Engineer: How does a binder grip a site where aromatic rings, which favor burial, sit beside charged groups, which favor water? The target is a blue (type 1) copper domain protein from Thermaceae, and the binder is a 75-residue minibinder.

Target sequence: MKYGVLLALLLMACAPTTTAPSPTATPPVTQVQVALVDFEFRPATLQIAPGTTVVFKNQGQAPHTVTDGAGRFDSGNLAPGAEFRYTFQAPGAYQIYCKIHPYMTLSLQVGP

Starting binder: PKKYRVINKKDGKTVPLSELSAIAKKALRDDFNLNVDGEAIIPESDEERMERLIRMLAKSNGLPKGQEIVLEEVQ

Folding the sequences together gives this model.
Amino acid sequence: MKYGVLLALLLMACAPTTTAPSPTATPPVTQVQVALVDFEFRPATLQIAPGTTVVFKNQGQAPHTVTDGAGRFDSGNLAPGAEFRYTFQAPGAYQIYCKIHPYMTLSLQVGP
Amino acid sequence: PKKYRVINKKDGKTVPLSELSAIAKKALRDDFNLNVDGEAIIPESDEERMERLIRMLAKSNGLPKGQEIVLEEVQ
């Protein structure tokens, strides 16, 4: 006896809901911009959390550098329109300056 | 463009290039072509930049001790 009892079982099967994860929105990026103008950092003081990326952009007409006073990094010469990105992991105070214009300084505090 | 001179704010006298500190002399000469008499031809677009430089030099003690300087348009 080969009758259609199998059809009744088909009506009870929910299609498995294949929920593909929606494309994940871009995770929040912890970024802060600092402009280099002639002849100052803007802002000239900054407080950030550890893991923050700072995007330094030369918006002036002169070349500038982003140089750590303790020697942890140095962008080298940034031409007008150039950028330097650095991610600050270690908490503490950073004194940042331009080697070309040493009177150009940024006081940056990372963390807690 | 306009002609400017660097003057001592306290007495109104022009400050020659030779009376500036080594840092201030280099900065004003290299970035703004300040001549030996303390004068420069400055495009209007550069006026704010030169004023910012003078402010930063004063903040950093890059000027001679007790010398406060400002820009004055000549004519």
């Amino acid at each position: 006896m080969k009758y259609g009892v199998l059809l009744a079982l088909l009506l009870m099967a929910c299609a498995p809901t294949t929920t593909a994860p929606s494309p994940t929105a871009t995770p929040p990026v912890t970024q802060v911009q600092v402009a280099l103008v002639d002849f100052e950092f803007r802002p000239a003081t900054l407080q950030i959390a550890p893991g923050t990326t700072v995007v330094f952009k030369n918006q002036g007409q002169a070349p500038h550098t982003v140089t750590d006073g303790a020697g942890r990094f140095d962008s080298g010469n940034l031409a007008p329109g150039a950028e330097f990105r650095y991610t600050f992991q270690a908490p503490g105070a950073y004194q940042i300056y331009c080697k070309i214009h040493p009177y150009m300084t940024l006081s940056l505090q990372v963390g807690p | 463009p306009k002609k400017y001179r660097v003057i001592n704010k306290k007495d109104g006298k022009t400050v020659p290039l030779s009376e500036l500190s080594a840092i201030a002399k280099k900065a004003l000469r290299d970035d703004f072509n300040l001549n030996v008499d303390g004068e420069a031809i400055i495009p209007e677009s550069d006026e704010e930049r030169m004023e910012r430089l003078i402010r930063m030099l004063a903040k950093s003690n890059g000027l001679p001790k007790g010398q406060e300087i400002v820009l004055e348009e000549v004519q």

Analyst: All structures and binding outcomes here are computed, not measured. Two binder helices face a site made largely of loops, including the target's Asp38, Phe39, His101 and Tyr103. Each mutant alters the baseline, meaning the best binder so far.

Engineer: Is Ile23Asp an upgrade over the starting binder?

Analyst: No, it's predicted to be a large downgrade. Ile23, in the first helix, rests against target Tyr103, and with aspartate there is no reliable docking. A short, charged side chain probably suits that ring poorly.

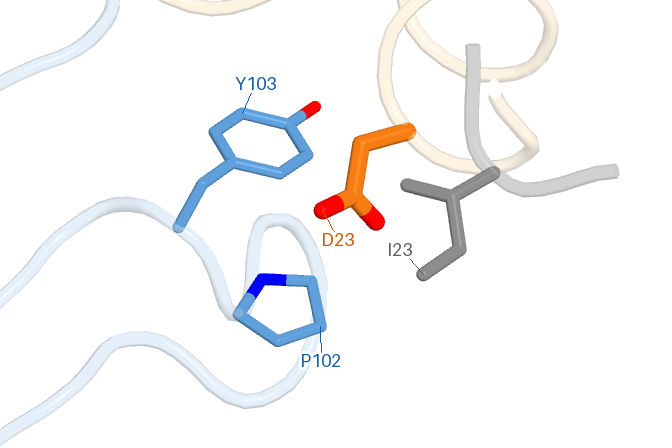
Ile23Asp overlaid on the earlier pose near target Pro102 and Tyr103, with the old side chain gray, the new one orange and target residues blue. These views use one predicted model apiece and draw its polar contacts as dashes; the description keeps to bonds found in a majority of the models.

Engineer: Should I expect Ser60Phe to leave binding intact, or change it?

Analyst: Expect a change for the better, making this the baseline. Ser60, in the second helix, meets only target Tyr103. Phenylalanine reaches Pro102 as well, plausibly burying more nonpolar surface.

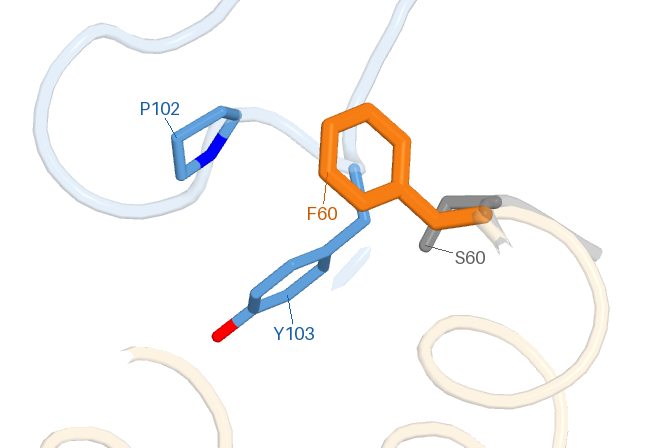
Ser60Phe with target Pro102 and Tyr103.

Engineer: Should I worry about Leu63Arg?

Analyst: Yes, binding is predicted to worsen sharply. This loop leucine has no lasting target contact, yet the mutant cannot be placed with confidence. The contacts don't explain why.

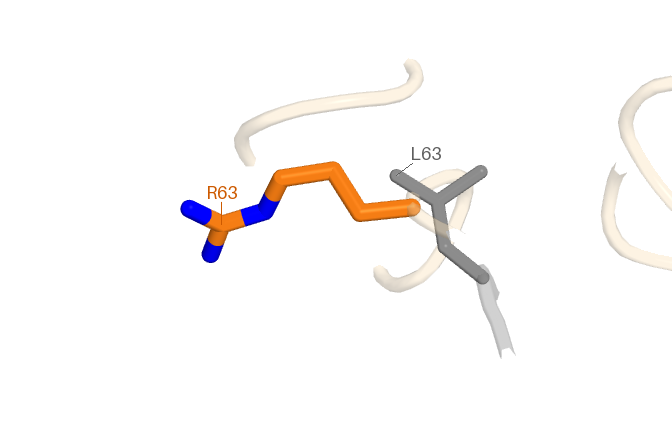
Leu63Arg, with no target residue close enough to draw.

Engineer: Is Met56Gly with Pro64Asn predicted to strengthen or weaken binding?

Analyst: It's predicted to weaken it. Met56, in the second helix, lies against target Tyr103, which glycine only grazes. Loop position 64 has no steady contact either way. Neither swap can be blamed alone.

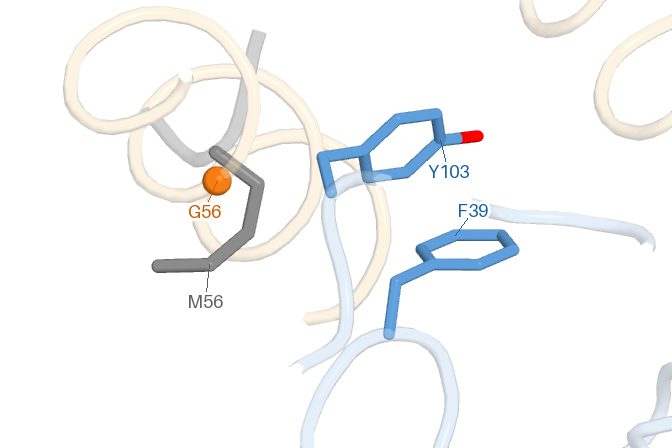
Met56Gly with target Phe39 and Tyr103.

Engineer: Does Ala27Lys with Phe32Tyr improve on the baseline?

Analyst: No, it's a large predicted downgrade, with no dependable pose. In the first helix, Ala27 brushes target Tyr103 and Phe32 presses against target Phe39. A long charged chain or an added hydroxyl might fit badly beside those rings.

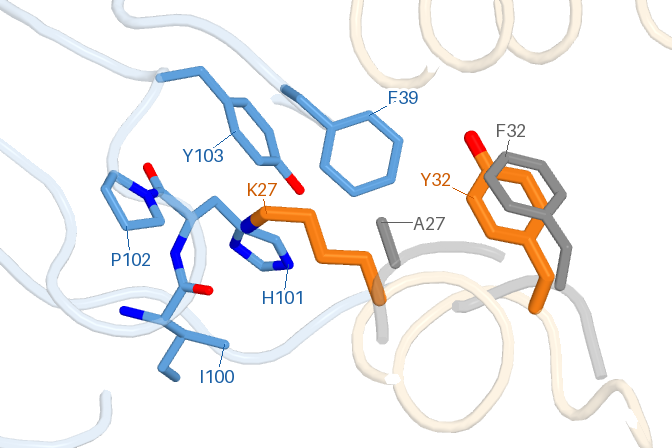
Ala27Lys and Phe32Tyr overlaid on the earlier pose, near target Phe39, His101 and Tyr103.

Engineer: Would Glu39Asp with Met56Gly leave binding intact or change it?

Analyst: Predicted binding improves, and both swaps join the baseline. The binder's loop position 39 makes no steady contact before or after. Gly56 again gives up most contact with target Tyr103, while binder Arg52 gains packing against target Glu40. Removing bulk may let the helix settle differently, though this pair doesn't isolate the cause.

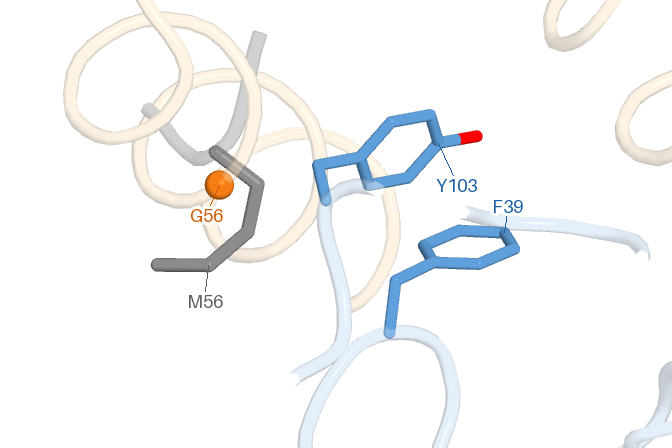
Met56Gly beside target Phe39 and Tyr103.

Engineer: Is Phe60Asp any cause for concern?

Analyst: Yes, binding is predicted to worsen. Aspartate keeps contact with target Tyr103 but loses Pro102, supporting the idea that a large nonpolar group is useful here.

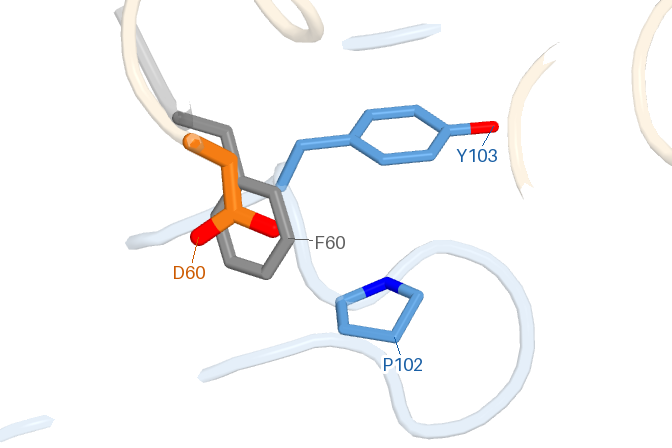
Phe60Asp with target Pro102 and Tyr103.

Engineer: Does Leu53Phe with Lys59Arg strengthen or weaken binding?

Analyst: It's predicted to weaken it. Both sit in the second helix. Phe53 touches target Phe39 and Tyr103 just as leucine does, and Arg59 skims Tyr103 where lysine has no steady contact. Such similar contacts leave the decline unexplained.

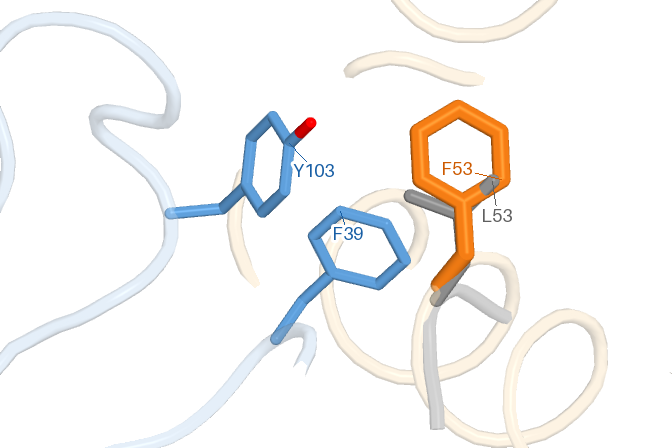
Leu53Phe with target Phe39 and Tyr103.

Engineer: Is Arg52His with Leu53Tyr an upgrade?

Analyst: No, predicted binding is far worse, and the docking becomes uncertain. Arg52, in the second helix, hydrogen-bonds to the backbone of target Asp38 and lies against Asp38 and Glu40. Histidine may lack that reach, or tyrosine may crowd leucine's place by the target's rings.

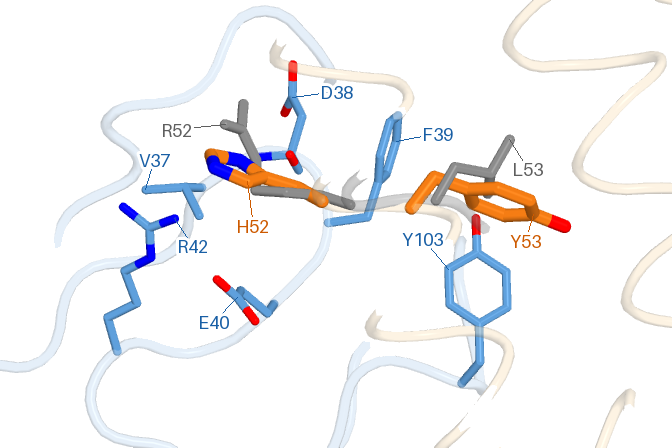
Arg52His and Leu53Tyr with target Asp38, Phe39, Glu40 and Tyr103.

Engineer: Should I expect Arg55Tyr to change binding?

Analyst: Yes, expect it to be much worse. Arg55, in the second helix, forms a salt bridge with target Glu40, despite sitting near the target's positive Arg42. Tyrosine cannot pair charges that way, which may be why no convincing pose emerges.

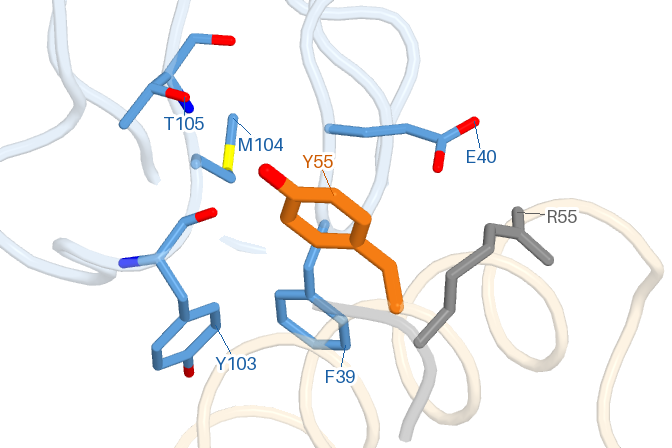
Arg55Tyr overlaid on the earlier pose, near target Phe39, Glu40 and Tyr103.

Engineer: Should I worry about Lys3Arg with Asn8Leu?

Analyst: No, the pair is predicted to enhance binding, and both carry forward. These first-strand positions have no steady target contact before or after. Binder Arg55 is no longer close to target Arg42, but that also happens in weaker mutants, so the contacts don't account for the gain.

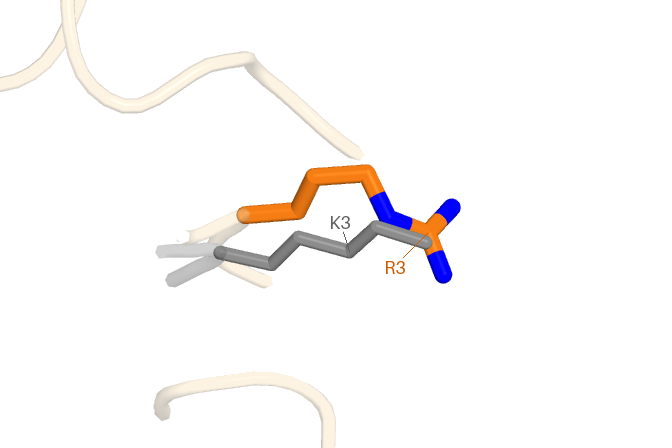
Lys3Arg, with no target residue close enough to draw.

Engineer: Is Leu57Glu predicted to strengthen or weaken binding?

Analyst: It's predicted to weaken it greatly. Leu57, in the second helix, leans on target Tyr103, while glutamate holds no contact. The binder shifts, its Ile23 leaving target Pro102 and Tyr103 and its Arg52 leaving Glu40. The cost of burying a charge is a likely cause.

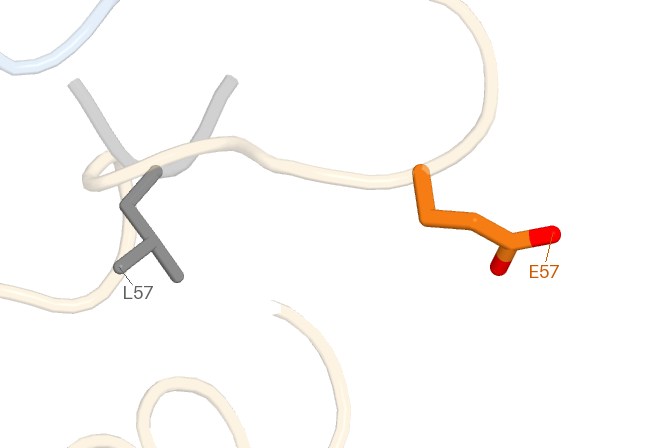
Leu57Glu, with the old binder overlaid on the new pose and no target residue close enough to draw.

Engineer: Does Arg49Tyr with Leu53Val beat the baseline?

Analyst: No, it's a steep predicted downgrade, without a trustworthy pose. Arg49, in the second helix, forms a salt bridge with target Asp38 and touches Gln61. Tyrosine removes the charge, and the shorter valine may fall short of target Phe39 and Tyr103. Either could be responsible.

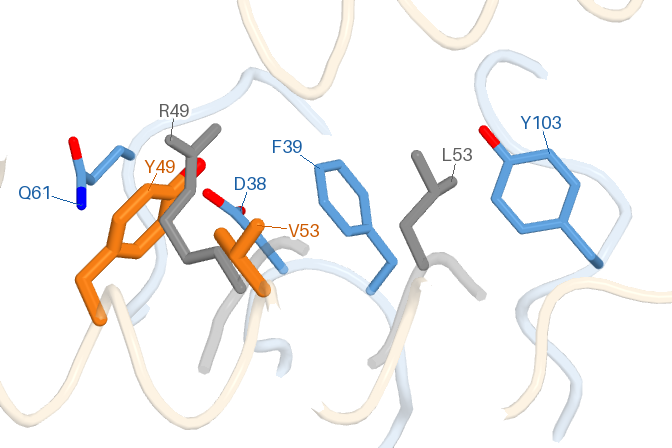
Arg49Tyr and Leu53Val overlaid on the earlier pose, near target Asp38, Phe39, Gln61 and Tyr103.

Engineer: Would Asp46Phe with Leu53Glu leave binding intact?

Analyst: No, modelled binding gets far worse, and the binder has no assured placement. Asp46, in the second helix, only grazes target Gln61. Glu53 would put a charge against the target's aromatic rings, a plausible culprit that this pair cannot confirm.

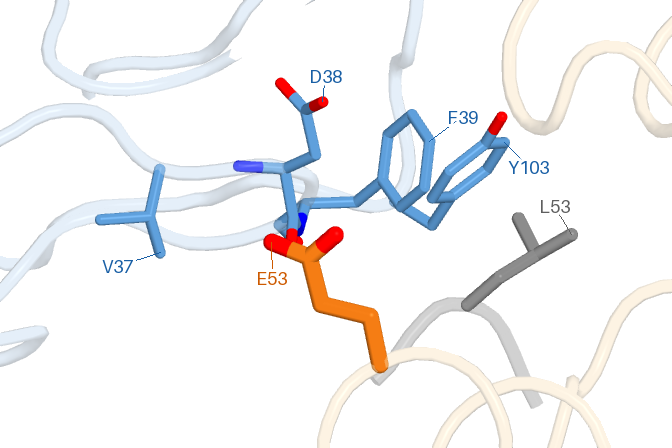
Leu53Glu overlaid on the earlier pose, near target Asp38, Phe39 and Tyr103.

Engineer: Is Asp46Leu anything to worry about?

Analyst: No, predicted binding stays about the same, and the baseline stands. The faint touch on target Gln61 disappears. Binder Arg49 gains contact with target Phe39 while binder Arg52 loses Glu40, changes that may offset each other.

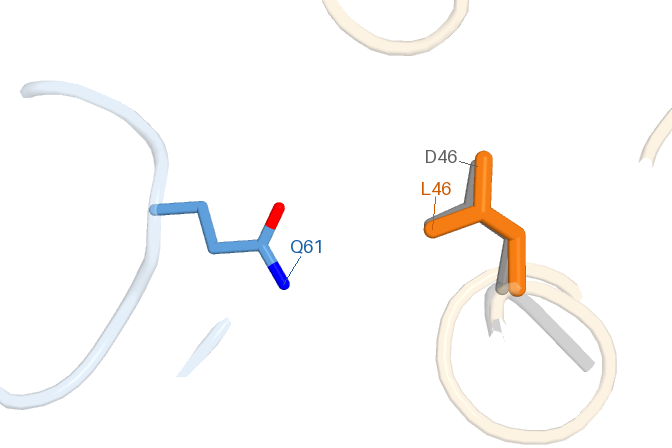
Asp46Leu with target Gln61.

Engineer: Does Ile23Val with Asp31Thr strengthen or weaken binding?

Analyst: It's predicted to weaken it severely, leaving the pose in doubt. Ile23 covers target Pro102 and Tyr103. Asp31, also in the first helix, meets target Phe39 and His101 and hydrogen-bonds to the histidine. Valine may trim the packing, and threonine may not reproduce that bond.

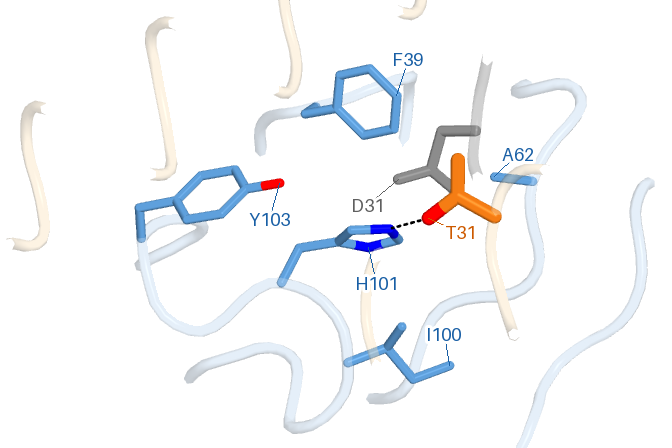
Asp31Thr with target Phe39, His101 and Tyr103.

Engineer: Is Arg52Gly with Phe60Met an upgrade?

Analyst: No, it's a large predicted downgrade. Gly52 loses the hydrogen bond to the backbone of target Asp38 and merely brushes Phe39 and Glu40. Met60 keeps target Tyr103 but loses Pro102. New contacts, including a salt bridge from binder Glu48 to target Arg42, apparently don't compensate.

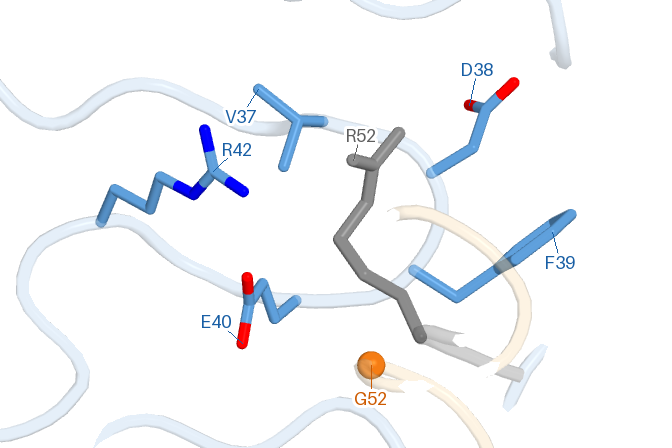
Arg52Gly with target Val37, Asp38, Phe39, Glu40 and Arg42.

Engineer: Should I expect Gly56Met to leave binding intact, or change it?

Analyst: Expect a large change for the worse. Glycine hardly touches target Tyr103, yet restoring methionine leaves no reliable docking. This isolates glycine as the better choice in this baseline. Methionine fits against Tyr103 in earlier designs, so any crowding presumably depends on the rest of the sequence.

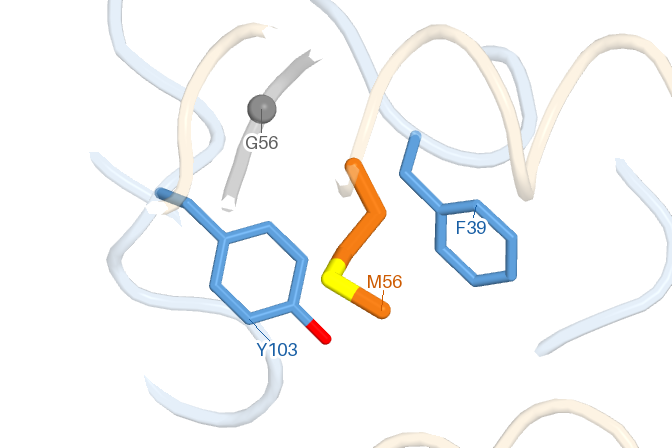
Gly56Met overlaid on the earlier pose, near target Phe39 and Tyr103.

Engineer: Should I worry about Ile23Glu with Arg52Thr?

Analyst: Yes, binding is predicted to worsen. Glu23 still lies against target Pro102 and Tyr103, perhaps because it holds its charge farther out than aspartate can. Thr52 touches target Asp38, Phe39 and Glu40 but loses Val37 and the backbone hydrogen bond. Either swap may contribute.

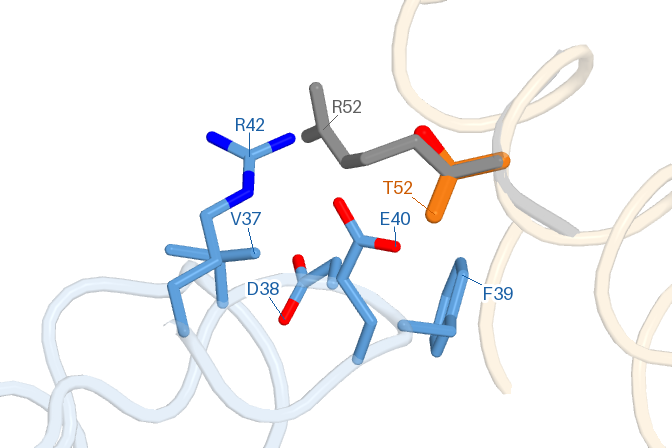
Arg52Thr with target Val37, Asp38, Phe39, Glu40 and Arg42.

Engineer: Which design comes out best overall?

Analyst: The one carrying Lys3Arg, Asn8Leu, Glu39Asp, Met56Gly and Ser60Phe. It is predicted to bind far better than the start, with a confidently modelled interface.

Final binder: PKRYRVILKKDGKTVPLSELSAIAKKALRDDFNLNVDGDAIIPESDEERMERLIRGLAKFNGLPKGQEIVLEEVQ

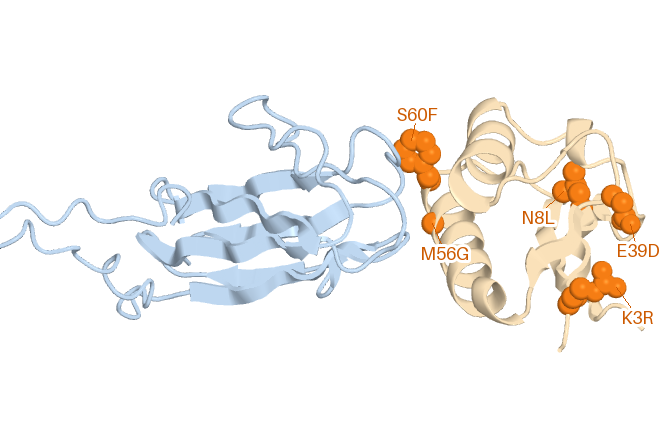
The whole final complex, with the target pale blue, the binder pale orange and side chains that differ from the start as orange spheres.

Engineer: So what does this target want from a binder?

Analyst: The predictions favor nonpolar cover for the target's Phe39, Pro102 and Tyr103, supplied by binder Ile23, Phe32, Leu53, Leu57 and Phe60, with glycine at 56 in this setting. Around that patch they favor polar partners: binder Asp31 hydrogen-bonding to target His101, Arg52 reaching the backbone of target Asp38, and Arg49 and Arg55 pairing with the target's Asp38 and Glu40. Single swaps support the choices at 23, 55, 56, 57 and 60, while the rest lean on contacts and paired swaps.

They disfavor acidic side chains at the binder's nonpolar contact positions, replacing those arginines, and arginine at loop position 63. Every mutant that replaces Leu53 also fares worse, though always alongside another swap, so leucine remains the favored side chain against the target's aromatic rings.